A methionine at the very start of the target's chain marks one edge of this binding site. Beside it lies a largely hydrophobic face of β-strands, bordered by a helical stretch near the C-terminus. The target is a DUF503 domain-containing protein from Phycisphaerales, possibly just one domain of it.

Target sequence: MVIGVLQFEILIPGAESLKDKRRVIASLKDRLHREHMVSVAEVASQDNPRLARLGLALVATDGKRAGQVLDQISAKLRNIREGQLGDMSRTIIHGDGGDAPEPNPADLDTGLLEQEMQARALRADHS

The starting design is a helical minibinder of 63 residues: SSEEREQLKKLVRKAKRIVKNPEHRERLEKIIAAELSEEELQEGMMLMAEIALDLLIKAIRSR

Predicted complex (target, then binder):
């Protein structure tokens, strides 16, 4: 099983307030959750009414399936009417791959998932 | 399939090592202990996605 992660920006040029932005984000989150069984949240830029920086995560059986679902979501984001897609990045986090050779303790450290999430946060800061 | 359920439980056990939120920890323990229905398998996968996203947000805000 793998974790698919997508970070993306939505530009909302018509938004005049944080209330306007929250309405757009809520609509997008509801649609994505309904259509793809994903978790979605605003991850940065909470004080900017015209820019939403969003994160999305899913779990899939393997990297091929995760990639297929992320491709479908990416295509939908390119065609949204609520705003314009800005920068986007994706990552697939591999857990244990079933009956793989016994990994050493460093490969199974308790911070693996958290470390990977921190690396993605550094990339998000560059946009 | 039973393979998917075991793979989810492996992922959940790893996540339980790093998750500190007590509500999340309790939900993860239930997944490990249960015979998962298809609905419960999907709910467990959604929980793992939520936790991964929560960790991402924490990583971003710790900067």

The binder's first helix rests against the target's Met1 and Ile3, while its third runs across the strands to the target's helical stretch. All structures and binding effects here are predicted by computer, and none is measured. Each candidate carries two binder mutations and is compared with the current lead, initially the starting design.

## Candidate 1

Q: What do E4F and L55Y do? The binder's Glu4 rests on the target's Thr61, and its Leu55 on the target's Leu113.

A: The predicted effect is negative. Phe4 adds contact with the target's Met1, but Tyr55 finds no steady partner. The extra aromatic packing may not repay the lost leucine contact.

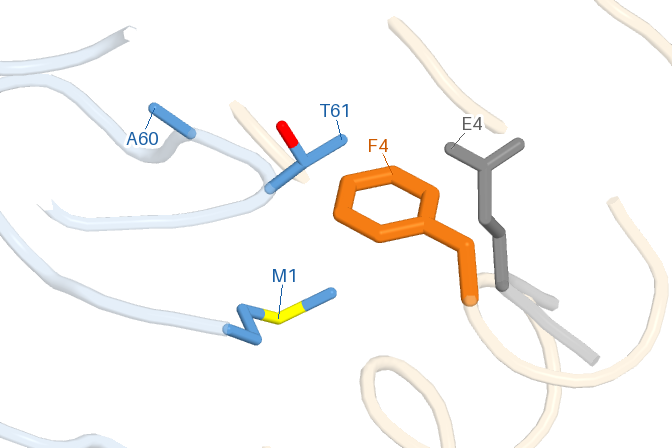
E4F near target Met1 and Thr61, with the old binder overlaid on the new pose, the old side chain gray, the new one orange and target residues blue. Throughout, dashed lines are the polar contacts of just the one model drawn; the description keeps to bonds found in a majority of the models.

## Candidate 2

Q: The binder's Lys14 grazes the target's Gly95 and Asp96. What if K14V is paired with L55T, replacing the leucine on target Leu113?

A: The pair is predicted to be deleterious. Val14 has no lasting contact, and Thr55 meets the target's Met117 instead. Both are short, branched residues that probably lack the original reach.

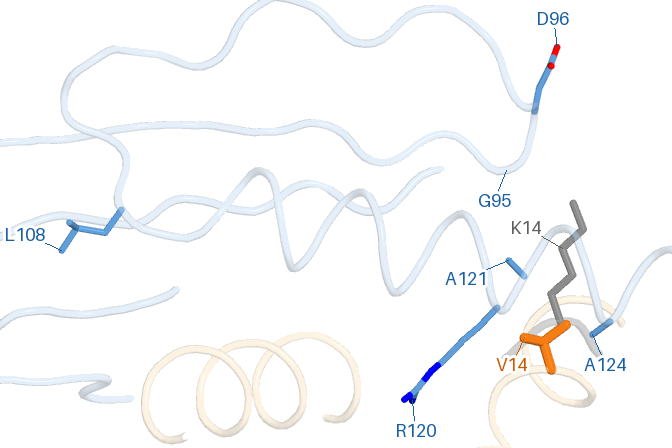
K14V with target Gly95, Asp96 and Ala121.

## Candidate 3

Q: How about E4G and M48Q, where the binder's Glu4 touches target Thr61 and its Met48 brushes target Val59?

A: This is predicted to be severely damaging, and no reliable complex emerges. Such modest contacts hardly explain it, though glycine can weaken a helix and glutamine removes hydrophobic surface.

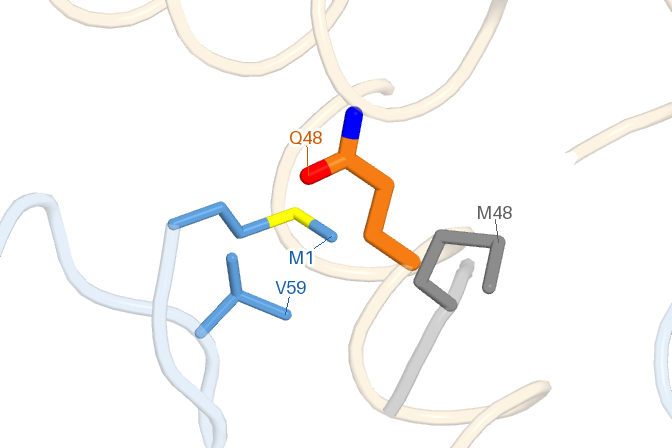
M48Q beside target Met1 and Val59.

## Candidate 4

Q: The binder's Met45 lies on target Met1 and Val59, and its Met46 on target Met37 and Val38. What follows from M45K and M46G?

A: The predicted effect is negative. Lys45 keeps only the Val59 contact, Gly46 has no steady partner, and the binder shifts. Stripping away the side chain at 46 likely uncovers a hydrophobic patch.

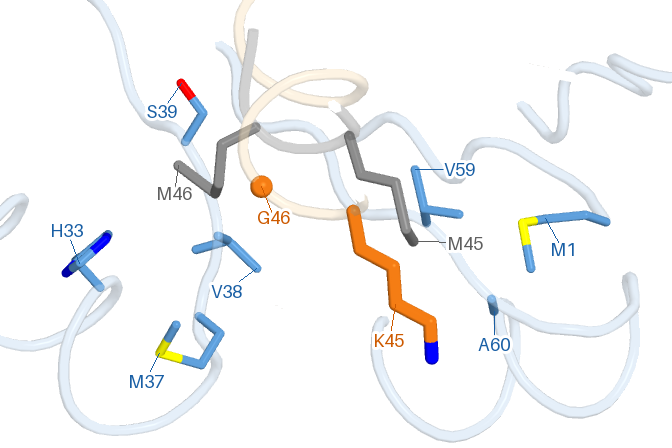
M45K and M46G with target Met1, Met37, Val38 and Val59.

## Candidate 5

Q: What about Q7L and E50H? The binder's Gln7 touches target Met1 and hydrogen-bonds to its backbone, while its Glu50 skims target Ser39.

A: They are predicted to be strongly deleterious, leaving the binder's placement uncertain. Leucine's side chain cannot make that hydrogen bond, but the change at 50 could matter too.

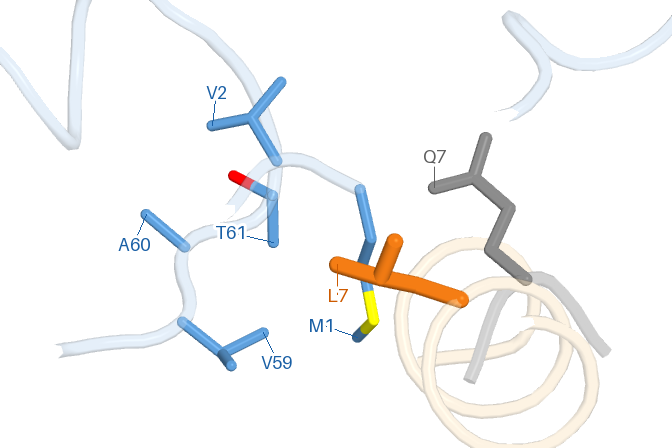
Q7L near target Met1 and Val59, with the variant overlaid on the earlier design's pose.

## Candidate 6

Q: How do K14M and M45Y fare, replacing a lysine near target Gly95 and Asp96 and a methionine on target Met1 and Val59?

A: This combination is predicted to be damaging. Tyr45 keeps both partners, and Met14 only grazes the target. The binder's Gln7 loses its hydrogen bond and its Leu56 leaves target Met117, so the bulkier ring may unsettle the fit.

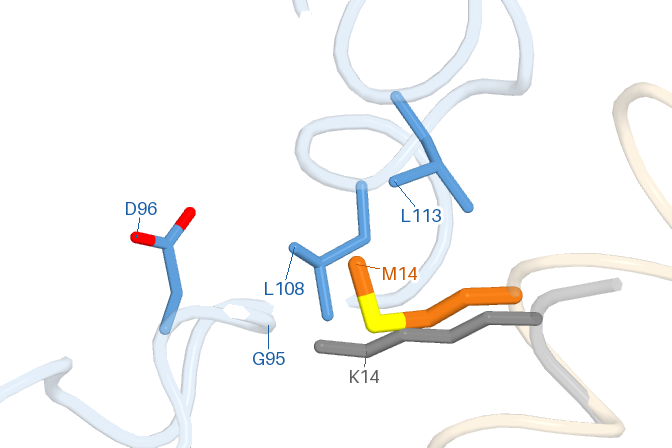
K14M with target Gly95, Leu108 and Leu113.

## Candidate 7

Q: The binder's Gln7 bonds to target Met1, and its Leu11 sits on target Ile3. What happens with Q7N and L11Q?

A: The predicted effect is strongly negative, with no dependable docking position. Asparagine may be too short for the hydrogen bond, and glutamine is a poor match for isoleucine's hydrocarbon surface.

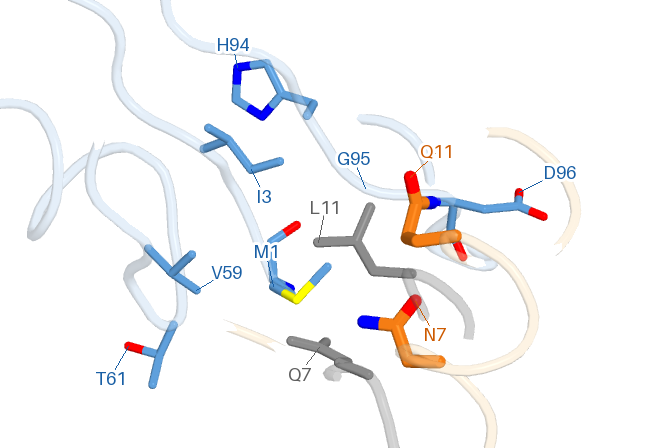
L11Q and Q7N near target Met1, Ile3 and Val59.

## Candidate 8

Q: What of R17K and M46A? The binder's Arg17 has no steady partner, whereas its Met46 covers target Met37 and Val38.

A: Together they are predicted to be deleterious. Lys17 just reaches target Thr110, and Ala46 makes no lasting contact. As with glycine, a small residue at 46 seems to leave useful surface uncovered.

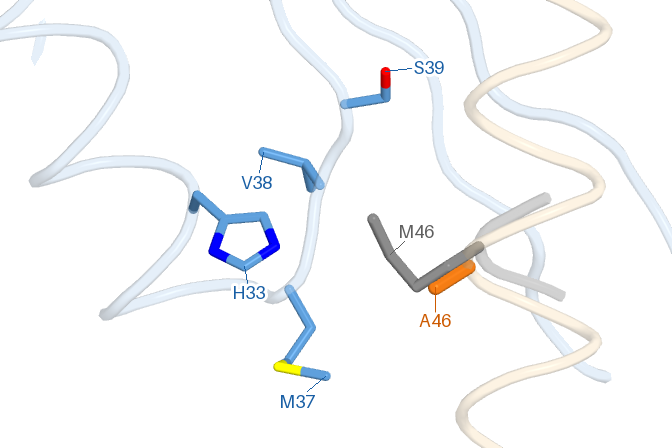
M46A with target Met37, Val38 and Ser39.

## Candidate 9

Q: The binder's Leu53 lies over target Ser39, Val40, Ala41 and Gly55, and its Met45 over target Met1 and Val59. How do M45K and L53I do?

A: They are predicted to be advantageous, and this candidate becomes the current lead. Ile53 keeps Ser39 and Gly55 but trades the other two for target Leu56 and Ala57. Lys45 retains Val59, and the binder's Leu56 gains target Val43. Isoleucine's branching may suit this flat strand surface, though neither mutation is tested alone. The gain comes despite the binder's Gln7 losing its hydrogen bond.

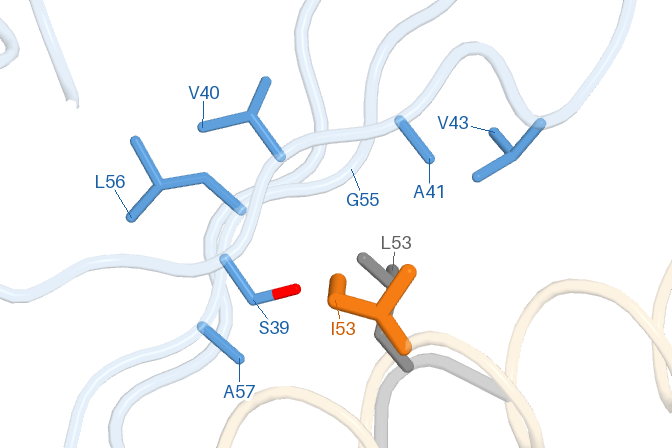
L53I over target Ser39, Gly55, Leu56 and Ala57.

## Candidate 10

Q: The binder's Leu56 now touches target Gln7, Val43 and Met117, while its Arg63 has no steady partner. What do L56V and R63Y bring?

A: The pair is predicted to be highly damaging. Val56 reaches only the target's Gln7, Tyr63 finds no partner, and the binder moves. Valine is probably too short to bridge the target's strands and helix.

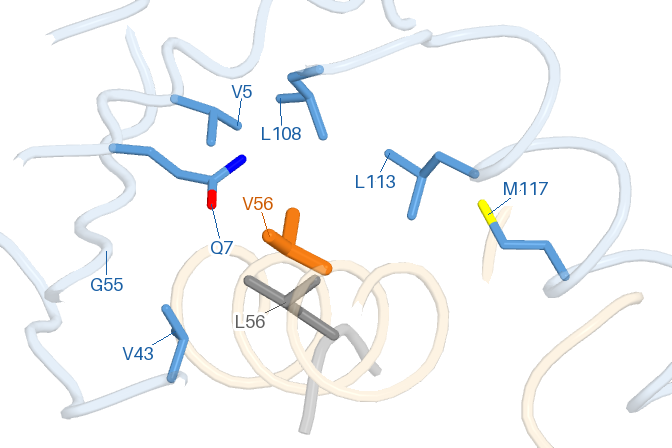
L56V with target Gln7, Val43 and Met117.

## Candidate 11

Q: What about I53L and A59R? The binder's Ile53 covers target Ser39 and Gly55 through Ala57, and its Ala59 touches target Met117.

A: The predicted effect is negative. Arg59 gains a hydrogen bond to the backbone of target Glu114, but Leu53 returns to its earlier partners and the binder's Leu56 loses target Val43. This supports, without proving, a preference for isoleucine at 53.

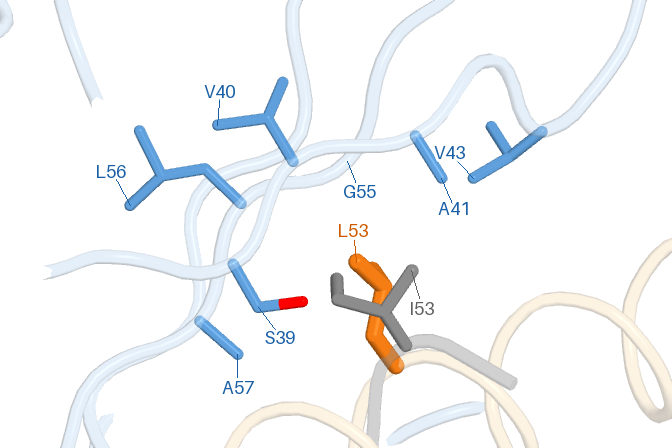
I53L over target Ser39, Val40, Ala41 and Gly55.

## Candidate 12

Q: The binder's Ala49 sits against target Ala57, and its Arg61 brushes target Gln46. How are A49V and R61L received?

A: They are predicted to be severely deleterious, and the model cannot place the binder with confidence. Alanine facing alanine suggests a tight gap, which even valine may overfill.

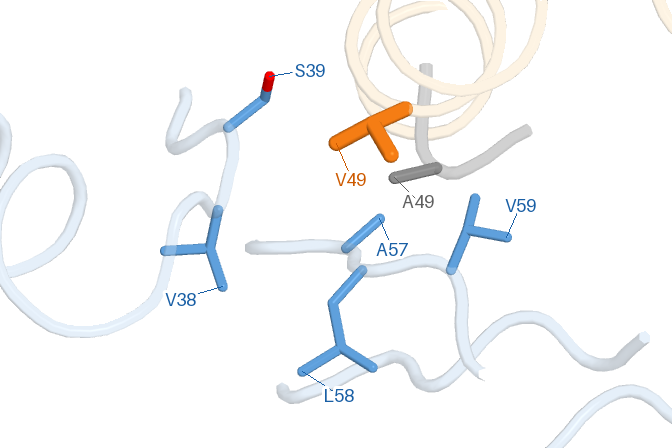
A49V with target Ala57, Leu58 and Val59.

## Candidate 13

Q: What comes of Q42E and E50W, given that the binder's Gln42 touches target Met37 and its Glu50 skims target Ser39?

A: The predicted effect is sharply negative, with no trustworthy complex. A new charge beside methionine or a large ring near the strands could be responsible, but the light original contacts do not settle it.

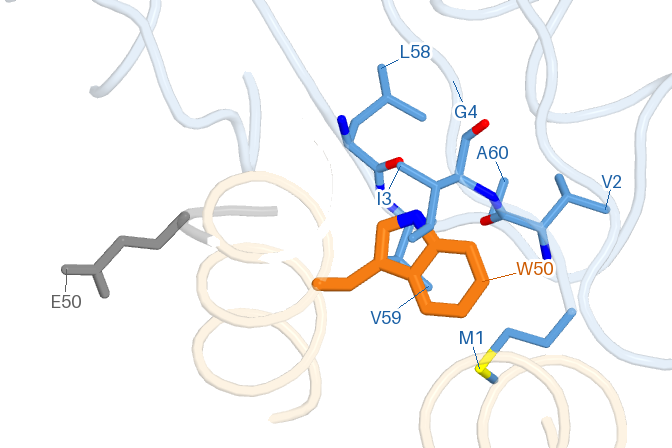
E50W with target Met1, Ile3 and Val59, the variant overlaid on the earlier design's pose.

## Candidate 14

Q: The binder's Glu4 now only grazes target Met1 and Thr61, and its Ala49 meets target Ala57. What do E4Y and A49F do?

A: This candidate is predicted to be strongly damaging and yields no convincing binding mode. If valine crowds position 49, phenylalanine would likely crowd it more.

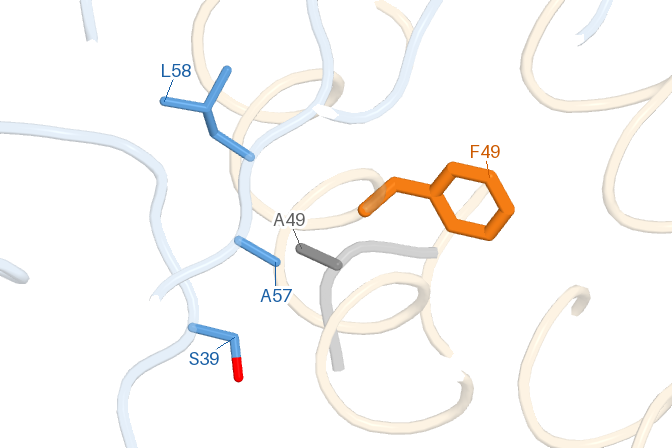
A49F near target Ser39, Ala57 and Leu58, with the variant overlaid on the earlier design's pose.

## Candidate 15

Q: How about L56Q and R61K, replacing the leucine on target Gln7, Val43 and Met117 and the arginine near target Gln46?

A: The predicted effect is strongly negative. Gln56 hydrogen-bonds to the target's Gln7 but loses both hydrophobic partners, Lys61 has no steady contact, and the binder shifts. One polar bond seems a poor trade for that packing.

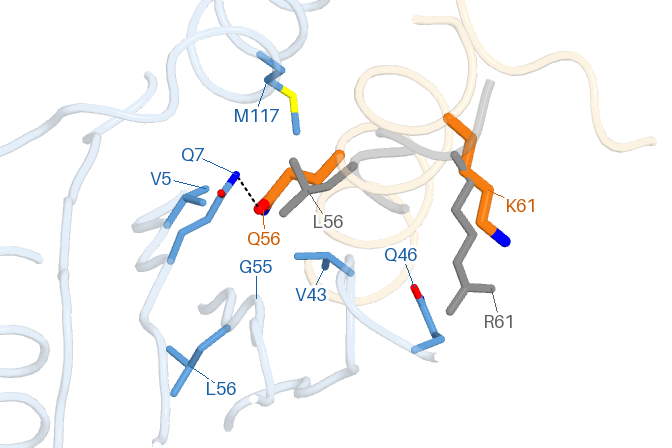
L56Q and R61K with target Gln7, Val43, Gln46 and Met117.

## Candidate 16

Q: What happens with E4D and L56H? The binder's Glu4 lightly touches target Met1 and Thr61, and its Leu56 spans target Gln7, Val43 and Met117.

A: These are predicted to be highly deleterious, and no reliable arrangement is found. Histidine's rigid, polar ring probably fits badly where leucine sat.

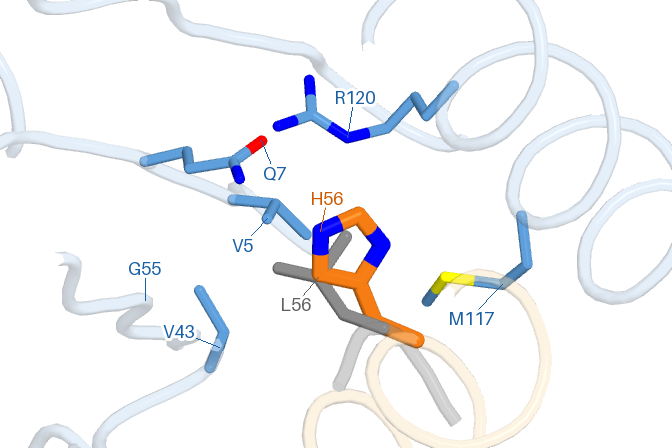
L56H near target Gln7, Val43 and Met117.

## Candidate 17

Q: The binder's Lys14 touches target Gly95 and hydrogen-bonds to its backbone, while its Lys58 has no steady partner. What do K14Y and K58E change?

A: They are predicted to be beneficial, and both carry into the new current lead. Tyr14 lies against target Gly95, Met117 and Ala121, and Glu58 forms a salt bridge with target Arg120. The binder's Ile18 also gains target Met117. A broad ring and a complementary charge plausibly secure the target's helical stretch, though their shares cannot be separated.

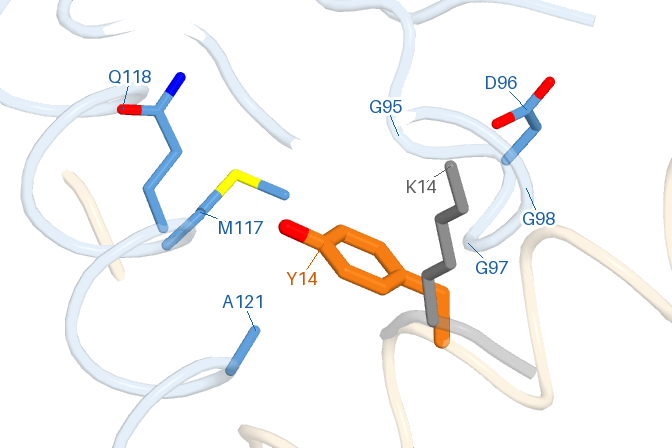
K14Y with target Gly95, Met117 and Ala121.

## Candidate 18

Q: What of I18K and K45M? The binder's Ile18 rests on target Met117, Arg120 and Ala121, with a backbone hydrogen bond to Arg120, and its Lys45 touches target Val59.

A: The pair is predicted to be damaging. Met45 regains target Met1, but Lys18 meets target Leu108 instead of isoleucine's partners. The complex rearranges and the binder's Glu58 loses its salt bridge. A positive charge likely sits poorly beside target Arg120 and its nonpolar neighbours.

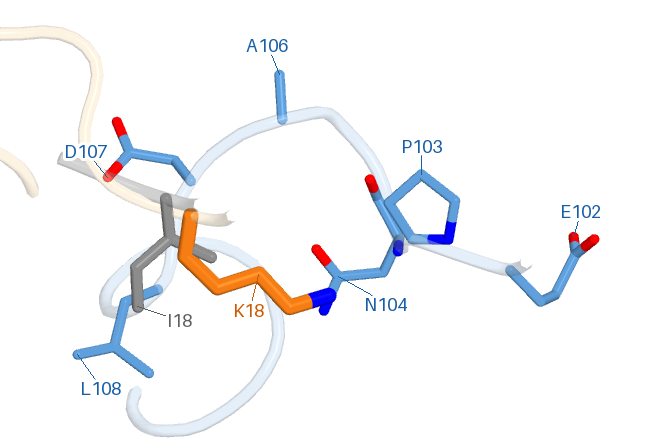
I18K near target Asp107 and Leu108, with the old binder overlaid on the new pose.

## Candidate 19

Q: The binder's Glu4 grazes target Met1 and Thr61, and its Ala59 now touches target Leu112 and Glu116. How do E4W and A59R fare?

A: They are predicted to be neutral, so the current lead stays. Trp4 settles on Met1 and Thr61, and Arg59 forms a salt bridge with Glu116. However, the binder's Leu56 loses target Gln7 and Val43, which may cancel those gains.

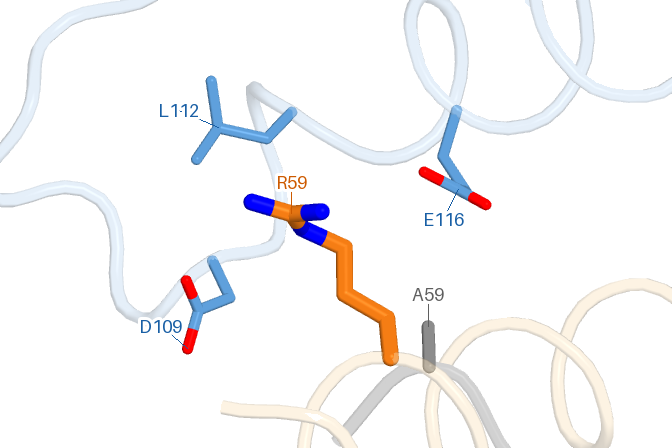
A59R with target Asp109, Leu112 and Glu116.

## What the target wants

The best design overall is candidate 17, carrying K14Y, M45K, L53I and K58E. Its interface is modelled with confidence, and it is predicted to bind far better than the starting design.

Final sequence: SSEEREQLKKLVRYAKRIVKNPEHRERLEKIIAAELSEEELQEGKMLMAEIAIDLLIEAIRSR

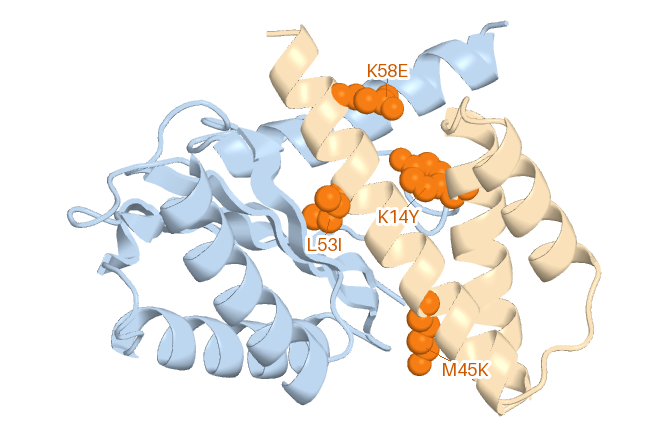
The whole final complex, with the target pale blue, the binder pale orange and side chains that differ from the start as orange spheres.

Since mutations come in pairs, the preferences at single positions are inferences. Along the target's strands, the predictions favor close hydrophobic packing from the binder: a long side chain at 46 over target Met37 and Val38, alanine at 49 against target Ala57, isoleucine at 53 over target Ser39 and Gly55, and leucine at 56 beside target Val43. Near target Met1, Ile3 and Val59, they favor keeping the binder's Gln7 and Leu11, and they accept lysine at 45.

Toward the target's helical stretch, they favor tyrosine at binder position 14 and isoleucine at 18, both on target Met117 and Ala121, plus glutamate at 58 opposite target Arg120.

They argue against shrinking binder position 46, enlarging 49, placing a shorter or polar residue at 56, or putting a positive charge at 18. New contacts at the edges, such as those from positions 4 and 59, bring no predicted gain in candidates that also give up existing packing.